The target was bacterial holo-[acyl-carrier-protein] synthase, the enzyme that attaches a phosphopantetheine arm to acyl carrier protein. The site was a largely helical surface with adjoining loops, where exposed hydrophobic side chains lay among polar and charged ones. The binder was a nanobody (VHH), numbered here sequentially along its chain.

Target sequence: MIKGLGTDIIEIDRIEKVFNRYGQKFLDRILSKSEQEYCLKYKNPVQHYAGRFAAKEAIVKALGTGIRKAVSWTDIEILNNNQGKPQVYLSPEVRSHFSDPIIHISISHSKKYATAVAIMEK

Starting nanobody: EVQLVESGGRLVRTGGSLRLSCAASGSISGFQFIGWFRQAPGKEREVVALIFTKAGTEWHADFVKGRFTISRDNAKNTVYLQMNSLKPEDTAVYYCAANGYEQSNRYWGQGTQVTVSS

In silico complex, binder last:
């Protein structure tokens, strides 16, 4: 049964400005090392950073209000499976807190925007 | 147009050291980032180390674990990869690569072969 829904949209150039200013510090704050390596393989890694940023925002919204402020960006990892579909991995602490939720996401990009939707089931 | 020319690839023994150079046709500061990728036979190309030019920070892959150090000389428009404690697994073609700003294009050199023998 669906227990939560979240969505987010972000301007890719906002993400690019932060990346240009902070470099590795920005990446380490938002992405796991595996996510960073995946995104850097593509000629436009900023587009992929923006997609994951939007997806993690959408996931936090789907988890709902009242979540502890300790759910950090790196508690959520998004990696593609062999078919290229993004899969969500939550830290053990977050999984325990939400009783092992099932999270589905979809990410889309245009030239200027990245957007994501997250659906939580229990 | 943007040109990246690698040099320094050669045969070295396990445990040895090697320094690769990448000469850029323009200012290093003009790129969003610049650095090194590699491709071993039968494997996908993978990122090795990058310099994020405006932030002045560096990115290194976990598999190099402090064995490789990236650096630059802005006056010579050159990026270096110092490779120490080389292993046979480091055998690959090493490519210099750079990304431009805003809707970035990826630029590649032609590659330099590094071979690490037992």
């Amino acid at each position: 049964m669906i227990k939560g829904l979240g969505t987010d949209i972000i301007e890719i150039d906002r993400i690019e400005k932060v990346f240009n200013r902070y470099g590795q510090k920005f990446l380490d704050r938002i992405l796991s090392k595996s996510e960073q390596e995946y995104c850097l393989k593509y000629k436009n890694p900023v587009q992929h950073y923006a997609g994951r940023f939007a997806a993690k925002e959408a996931i936090v919204k789907a988890l709902g209000t009242g979540i502890r402020k300790a759910v950090s960006w790196t508690d959520i990892e998004i990696l593609n499976n062999n078919q290229g579909k993004p899969q969500v991995y939550l830290s053990p602490e977050v999984r325990s807190h939400f009783s092992d939720p099932i999270i589905h996401i979809s990410i889309s990009h245009s030239k200027k925007y990245a957007t994501a939707v997250a659906i939580m089931e229990k | 147009e943007v040109q990246l020319v690698e040099s320094g690839g050669r045969l070295v023994r396990t445990g040895g050291s090697l320094r690769l150079s990448c000469a850029a046709s323009g200012s290093i500061s003009g790129f969003q980032f610049i650095g090194w990728f590699r491709q071993a036979p039968g494997k996908e190309r993978e990122v090795v180390a990058l310099i994020f030019t405006k932030a002045g920070t560096e990115w290194h892959a976990d598999f190099v674990k402090g064995r490789f150090t990236i650096s630059r000389d802005n006056a010579k428009n050159t990026v270096y990869l110092q490779m120490n404690s080389l292993k046979p697994e480091d055998t690959a073609v090493y490519y210099c690569a750079a990304n431009g700003y805003e809707q970035s294009n990826r630029y590649w050199g032609q590659g330099t072969q590094v071979t690490v023998s037992s």

All structures were computed, and every change in binding reflects how a structure prediction model rated the variant's interface, not a measurement. Each step mutated the parent, meaning the best nanobody up to that point.

## Step 1

Phenylalanine in place of Leu50 and arginine in place of Thr57 were predicted to destabilize the complex severely. In the parent's CDR2, Leu50 rested against target Leu40, and Thr57 hydrogen-bonded to the backbone of target Gln24. The variant could not be placed reliably, perhaps because the larger side chains crowded these contacts.

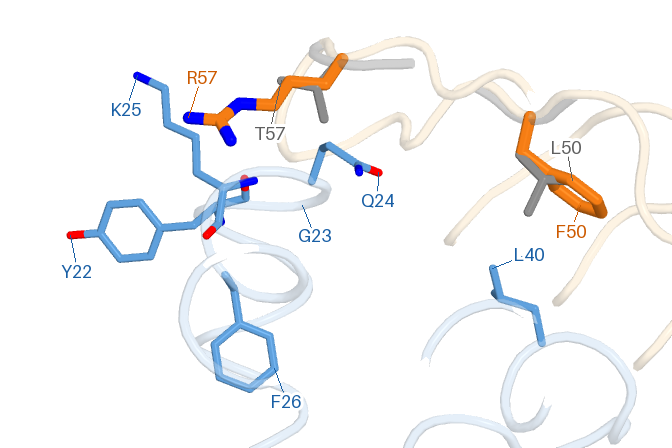
Arginine in place of Thr57 and phenylalanine in place of Leu50, overlaid on the parent's pose, with old side chains gray, new ones orange and target residues, including Gln24 and Leu40, blue. Each close-up shows one of several predicted models, with close polar atoms joined by dashes; some don't hold up in repeat predictions, and the text doesn't count them.

## Step 2

With asparagine in place of Phe52 and serine in place of Gly100, predicted binding was much weaker. The CDR2 ring had covered target Phe19, Gly23, Gln24 and Leu27, whereas Gly100 in CDR3 had no consistent partner. Lost hydrophobic packing seemed the likelier cause, although the variant's pose was uncertain.

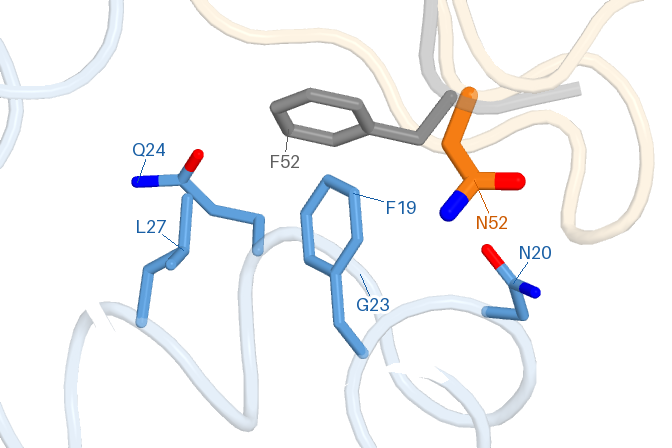
Asparagine in place of Phe52, on the parent's pose near target Phe19, Gln24 and Leu27.

## Step 3

Glutamate in place of Leu50, tryptophan in place of Phe52 and lysine in place of Arg106 made binding far less likely, by the model. No dependable pose emerged. The parent's arrangement would have put a charge beside target Leu40 and a larger ring against target Phe19. Lysine might also have failed to reproduce the hydrogen bonds from Arg106 in CDR3 to the target backbone at Leu40 and Tyr42.

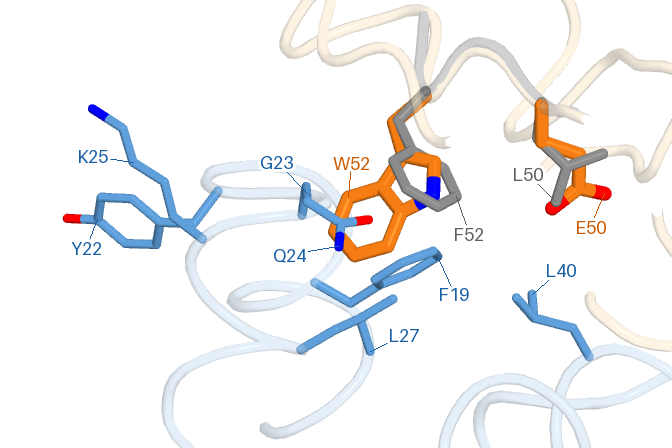
Tryptophan in place of Phe52 and glutamate in place of Leu50, on the parent's pose near target Phe19, Leu27 and Leu40.

## Step 4

Tyrosine in place of both Leu50 and Phe52, with asparagine in place of Ser104, was predicted to be highly damaging. Ser104 in CDR3 had only grazed target Lys43 and Asn44, while the CDR2 pair had met largely nonpolar surface. The new contacts were unresolved, but added bulk and hydroxyl groups plausibly suited that surface poorly.

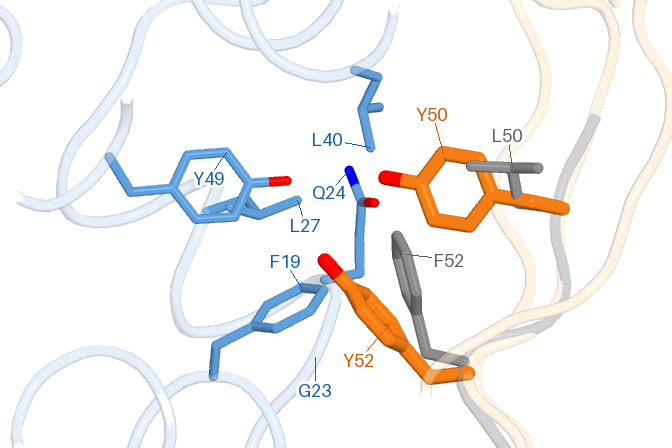
Tyrosine in place of Phe52 and Leu50, on the parent's pose near target Phe19, Leu27 and Leu40.

## Step 5

Leucine in place of Lys54, glutamine in place of Asn99 and glutamate in place of Gln103 greatly weakened predicted binding. Lys54 in CDR2 had leaned on target Asn20. In CDR3, Asn99 had hydrogen-bonded to the backbone of target Lys43, and Gln103 had made only glancing contact. A longer amide may have spoiled that bond, though no trustworthy pose was available to check.

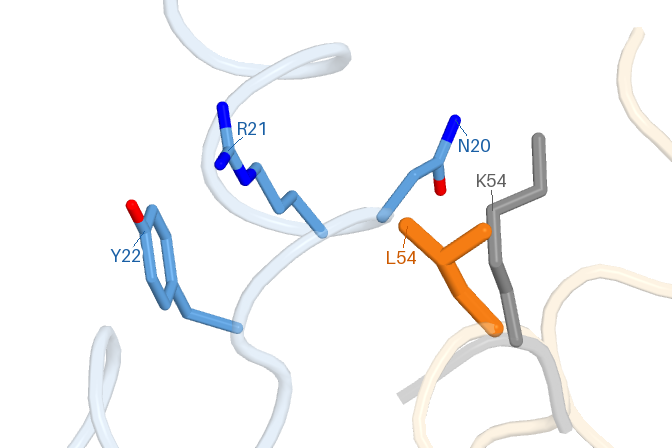
Leucine in place of Lys54, on the parent's pose near target Asn20, Arg21 and Tyr22.

## Step 6

Serine in place of Asn99 and lysine in place of Arg106 were predicted to destabilize the complex greatly. The original CDR3 residues had together held the target backbone at Leu40, Tyr42 and Lys43. Serine has less reach than asparagine, and lysine lacks arginine's planar array of donors, either of which could explain why the model found no convincing arrangement.

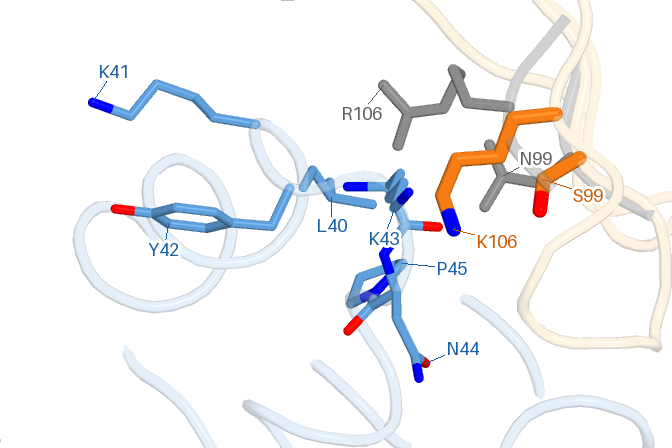
Lysine in place of Arg106 and serine in place of Asn99, on the parent's pose along target Leu40 to Pro45.

## Step 7

A variant with histidine in place of Asn99 and glutamine in place of Arg106 was much less likely to bind, by the model. The same bonds to the target backbone were at stake, and the pose was again unreliable. Both replacements can donate hydrogen bonds, which suggested that length and geometry mattered as well as polarity.

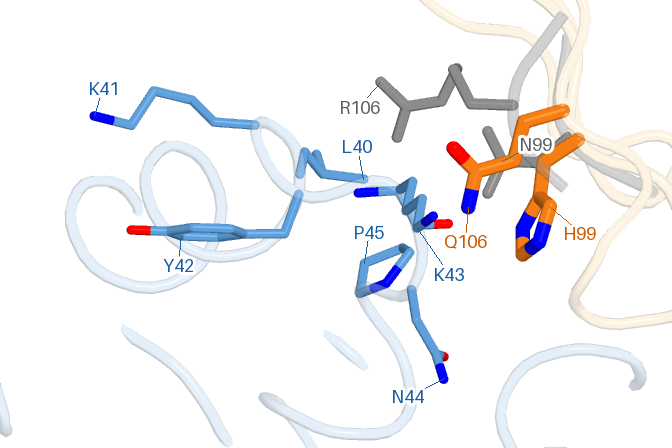
Glutamine in place of Arg106 and histidine in place of Asn99, on the parent's pose near target Leu40, Tyr42 and Lys43.

## Step 8

With leucine in place of Phe33 and histidine in place of Lys54, predicted binding fell sharply. Phe33 in CDR1 had nestled among target Phe19, Leu40 and Pro45, and Lys54 had lain against target Asn20. Leucine may have underfilled the hydrophobic patch, but the pose was doubtful and the two effects could not be separated.

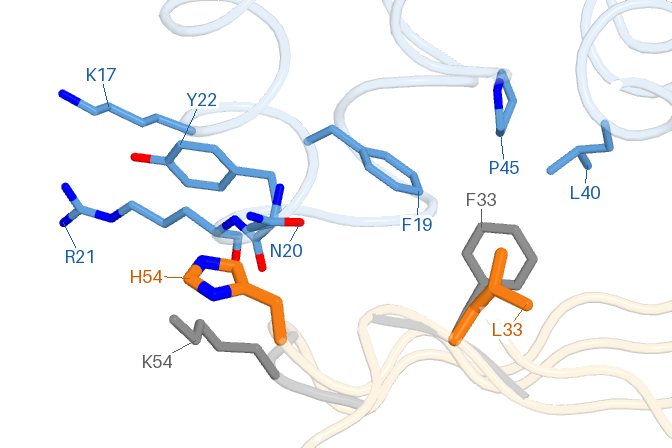
Leucine in place of Phe33 and histidine in place of Lys54, on the parent's pose near target Phe19, Asn20, Leu40 and Pro45.

## Step 9

Serine in place of Gly30, glycine in place of Glu102 and arginine in place of Asn105 were predicted to stabilize the complex. Glu102 in CDR3 had lacked a regular partner, whereas the backbone of Gly102 hydrogen-bonded to target Glu16. Removing a negative charge and adding flexibility may have let the loop approach this acidic residue. Binder positions 30 (CDR1) and 105 (CDR3) made no lasting contact before or after, though their contributions could not be excluded. All three mutations were carried forward.

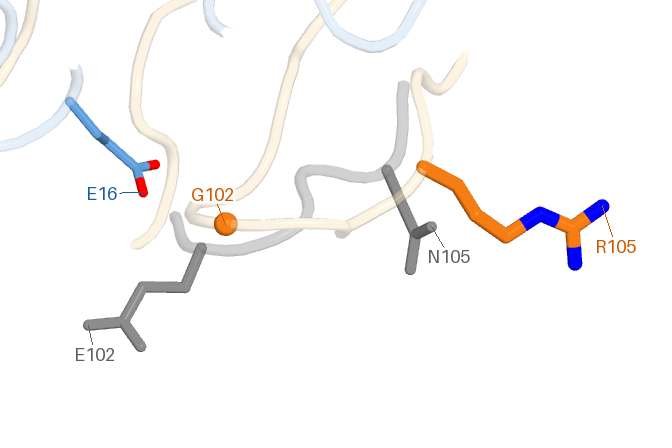
Glycine in place of Glu102 and arginine in place of Asn105, shown with target Glu16.

## Step 10

Glutamine in place of Trp59 and leucine in place of Arg106 gave far weaker predicted binding than the new parent. Trp59 in CDR2 had spanned target Gln24, Lys33, Glu37 and Leu40 while hydrogen-bonding to Gln36. Glutamine probably could not cover that surface, and a leucine side chain cannot hydrogen-bond to the target backbone. The variant's placement remained uncertain.

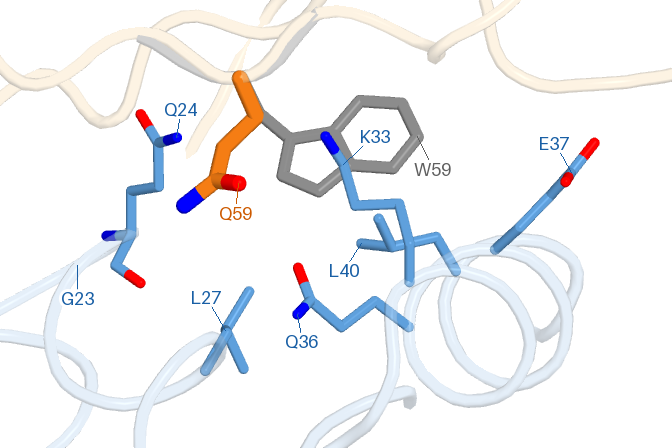
Glutamine in place of Trp59, on the parent's pose near target Lys33, Gln36, Glu37 and Leu40.

## Step 11

Serine in place of Phe52, aspartate in place of Ala55 and histidine in place of Trp59 were predicted to be severely damaging. Ala55 had sat against target Tyr22 and shared a main-chain hydrogen bond with target Asn20. Adding a charge there while shrinking both CDR2 aromatics presumably undid much of the loop's packing, and no credible pose remained.

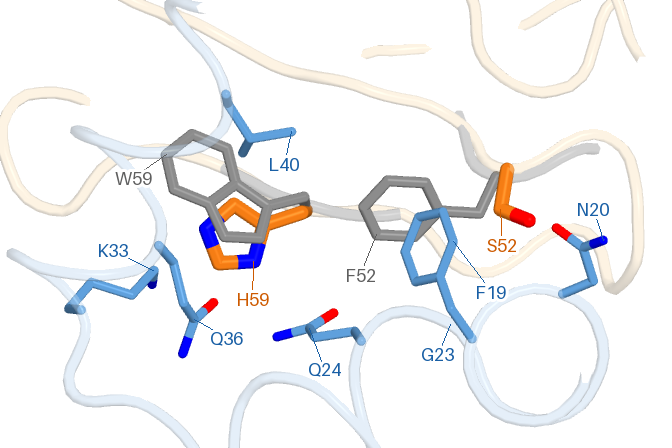
Histidine in place of Trp59 and serine in place of Phe52, on the parent's pose near target Phe19, Gln24, Gln36 and Leu40.

## Step 12

Methionine in place of Gln32 and serine in place of Ala55 left the nanobody far less likely to bind, by the model. Gln32 in CDR1 had hydrogen-bonded to target Glu16 and Asn20 while resting on Phe19. Methionine offers similar length without the amide, and serine adds polarity where Ala55 met target Tyr22. With the pose undetermined, either could have been responsible.

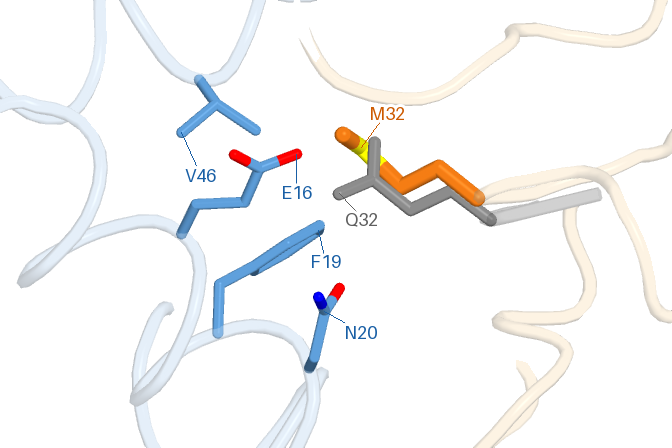
Methionine in place of Gln32, shown with target Glu16, Phe19, Asn20 and Val46.

## Step 13

For aspartate in place of Gln32, serine in place of Thr57 and asparagine in place of Arg106, the model predicted a much less stable complex. Each mutation shrank a side chain that had hydrogen-bonded to the target, and aspartate might also have been repelled by target Glu16. The new contacts could not be defined.

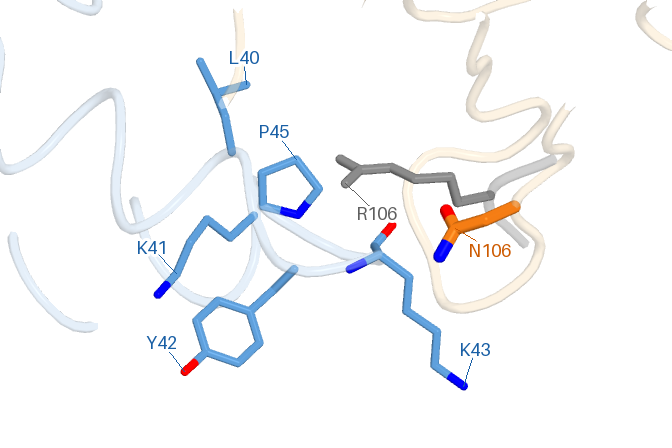
Asparagine in place of Arg106, on the parent's pose near target Leu40, Lys41, Tyr42 and Lys43.

## Step 14

Leucine in place of Glu58 and glycine in place of Gln103 were predicted to be advantageous. Binder position 58 in CDR2 only brushed target Gln24 in either form. Gln103 in the parent's CDR3 had hydrogen-bonded to target Asn44 and the backbone of target Lys111, whereas Gly103 merely skimmed target Lys43 and Asn44. The contacts therefore did not explain the gain. Both mutations passed into the next parent.

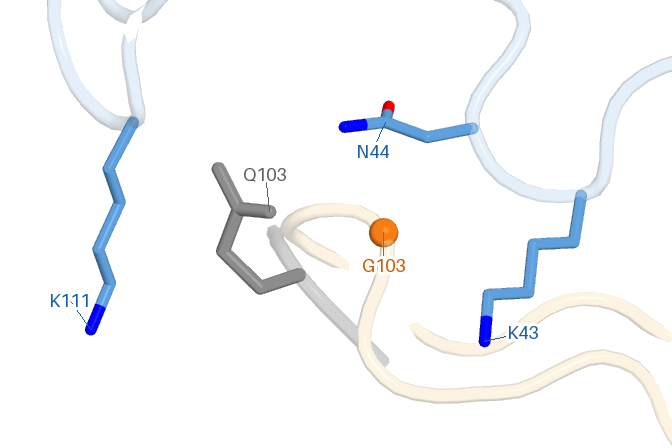
Glycine in place of Gln103, shown with target Lys43, Asn44 and Lys111.

## Step 15

With phenylalanine in place of Gln32 and leucine in place of Arg106, predicted binding was far weaker. Neither hydrophobic side chain could supply the parent's hydrogen bonds, to target Glu16 and Asn20 or to the target backbone at Leu40 and Tyr42. Their loss plausibly explained the lack of a well-defined pose.

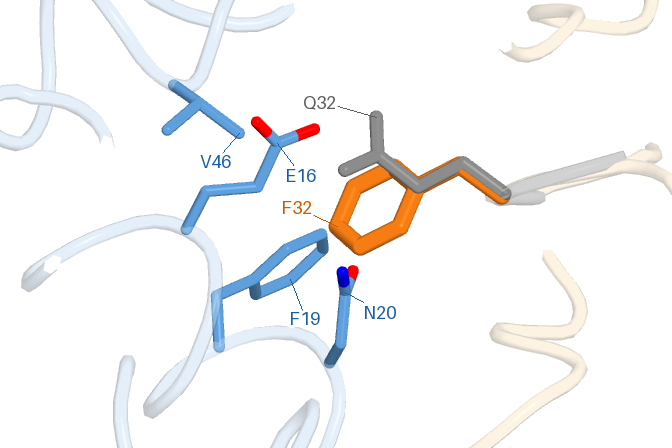
Phenylalanine in place of Gln32, on the parent's pose near target Glu16, Phe19 and Asn20.

## Step 16

Methionine in place of Phe33, serine in place of Ala55 and glutamate in place of Leu58 were predicted to destabilize the complex. The nanobody adopted a different pose, in which Met33 kept contact with target Leu40 but not Phe19 or Pro45. Ser55 hydrogen-bonded to target Glu37 instead of meeting Asn20 and Tyr22, and Glu58 had no consistent target partner. The flexible methionine may have fixed the orientation less well than the ring.

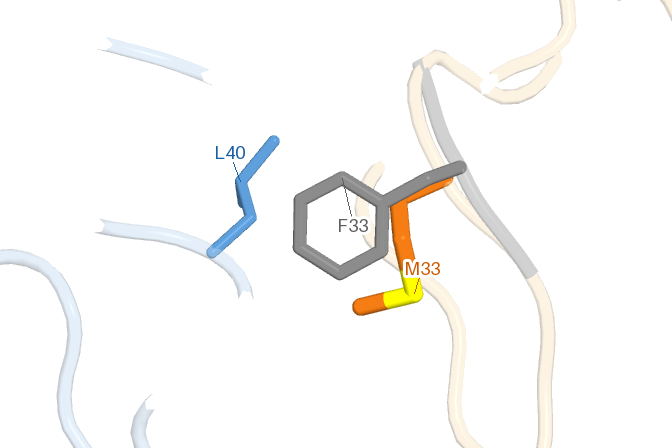
Methionine in place of Phe33 beside target Leu40, with the parent overlaid on the new pose.

## Step 17

Alanine in place of Phe33 and glutamate in place of Ser104 made binding much less likely, by the model. The pose changed, with Ala33 scarcely reaching target Leu40 and Glu104 grazing target Asn20, where the parent's serine had no stable contact. A methyl group was probably too small for the hydrophobic patch, although the added CDR3 charge may have contributed.

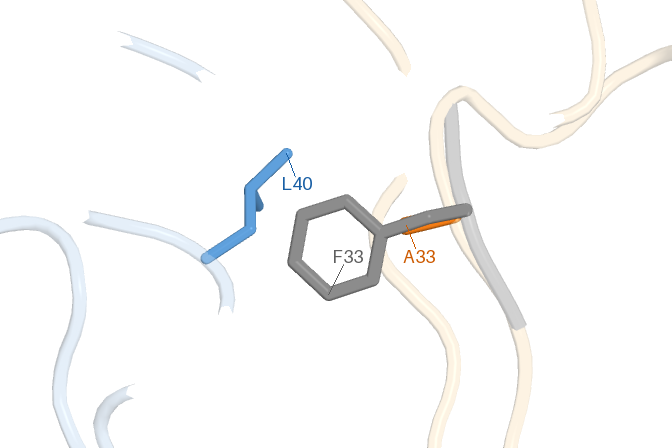
Alanine in place of Phe33 beside target Leu40, with the parent overlaid on the new pose.

## Step 18

Methionine in place of Phe33 and glutamate in place of Leu58 were predicted to be highly damaging. In an altered pose, Met33 made only marginal contact with target Leu40, and Glu58 lost the light touch on target Gln24. Earlier parents had held their pose with Glu58, which pointed to the missing ring as the likelier cause. Step 16 differed only by Ser55 and lost less, so that residue's bond to target Glu37 may have offered partial compensation there.

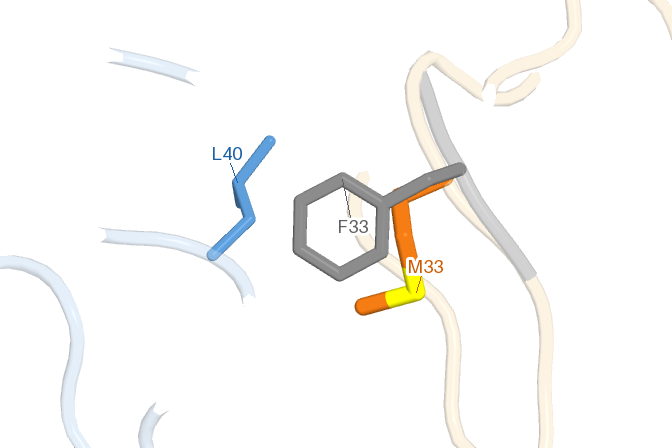
Methionine in place of Phe33 near target Leu40, with the parent superimposed on the variant's pose.

## The final design and the target's preferences

The best design was the variant from step 14, with a confidently modelled interface and far stronger predicted binding than the start. It carried serine in place of Gly30, leucine in place of Glu58, glycine in place of both Glu102 and Gln103, and arginine in place of Asn105.

Final nanobody: EVQLVESGGRLVRTGGSLRLSCAASGSISSFQFIGWFRQAPGKEREVVALIFTKAGTLWHADFVKGRFTISRDNAKNTVYLQMNSLKPEDTAVYYCAANGYGGSRRYWGQGTQVTVSS

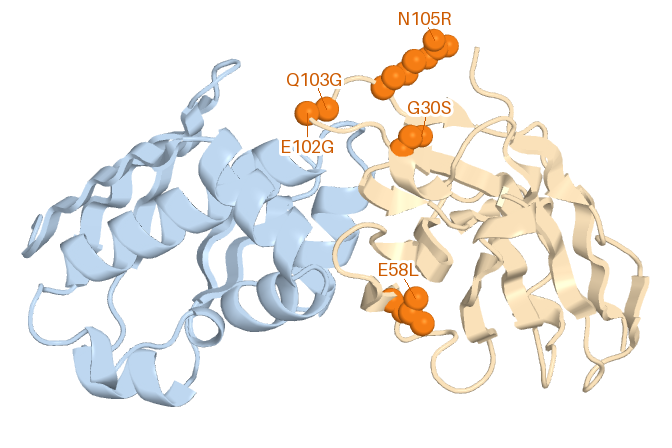
The final complex, with the target pale blue, the nanobody pale orange and side chains that differ from the start as orange spheres.

The predictions favored a hydrophobic core on the binder: Phe33 against target Phe19, Leu40 and Pro45, Leu50 against target Leu40, Phe52 over target Phe19, Gly23, Gln24 and Leu27, and Trp59 across the target helix from Lys33 to Leu40. Around it they favored polar side chains of suitable reach, with the Gln32 amide meeting target Glu16 and Asn20, and binder Thr57, Asn99 and Arg106 bonding to the target backbone. A small Ala55 fitted against target Tyr22. Framework Glu44 and Asp62 formed salt bridges with target Lys41 and Lys33, respectively, but were never varied.

Because mutations came in groups, these preferences for individual positions remained inferences. The predictions disfavored variants that shrank the core aromatics, added bulk or polarity at binder positions 50 and 52, or replaced Gln32, Asn99 or Arg106, even with similar residues. They favored keeping those contacts intact and changing the periphery, where both successful combinations put a glycine into CDR3 and removed a glutamate from the binder.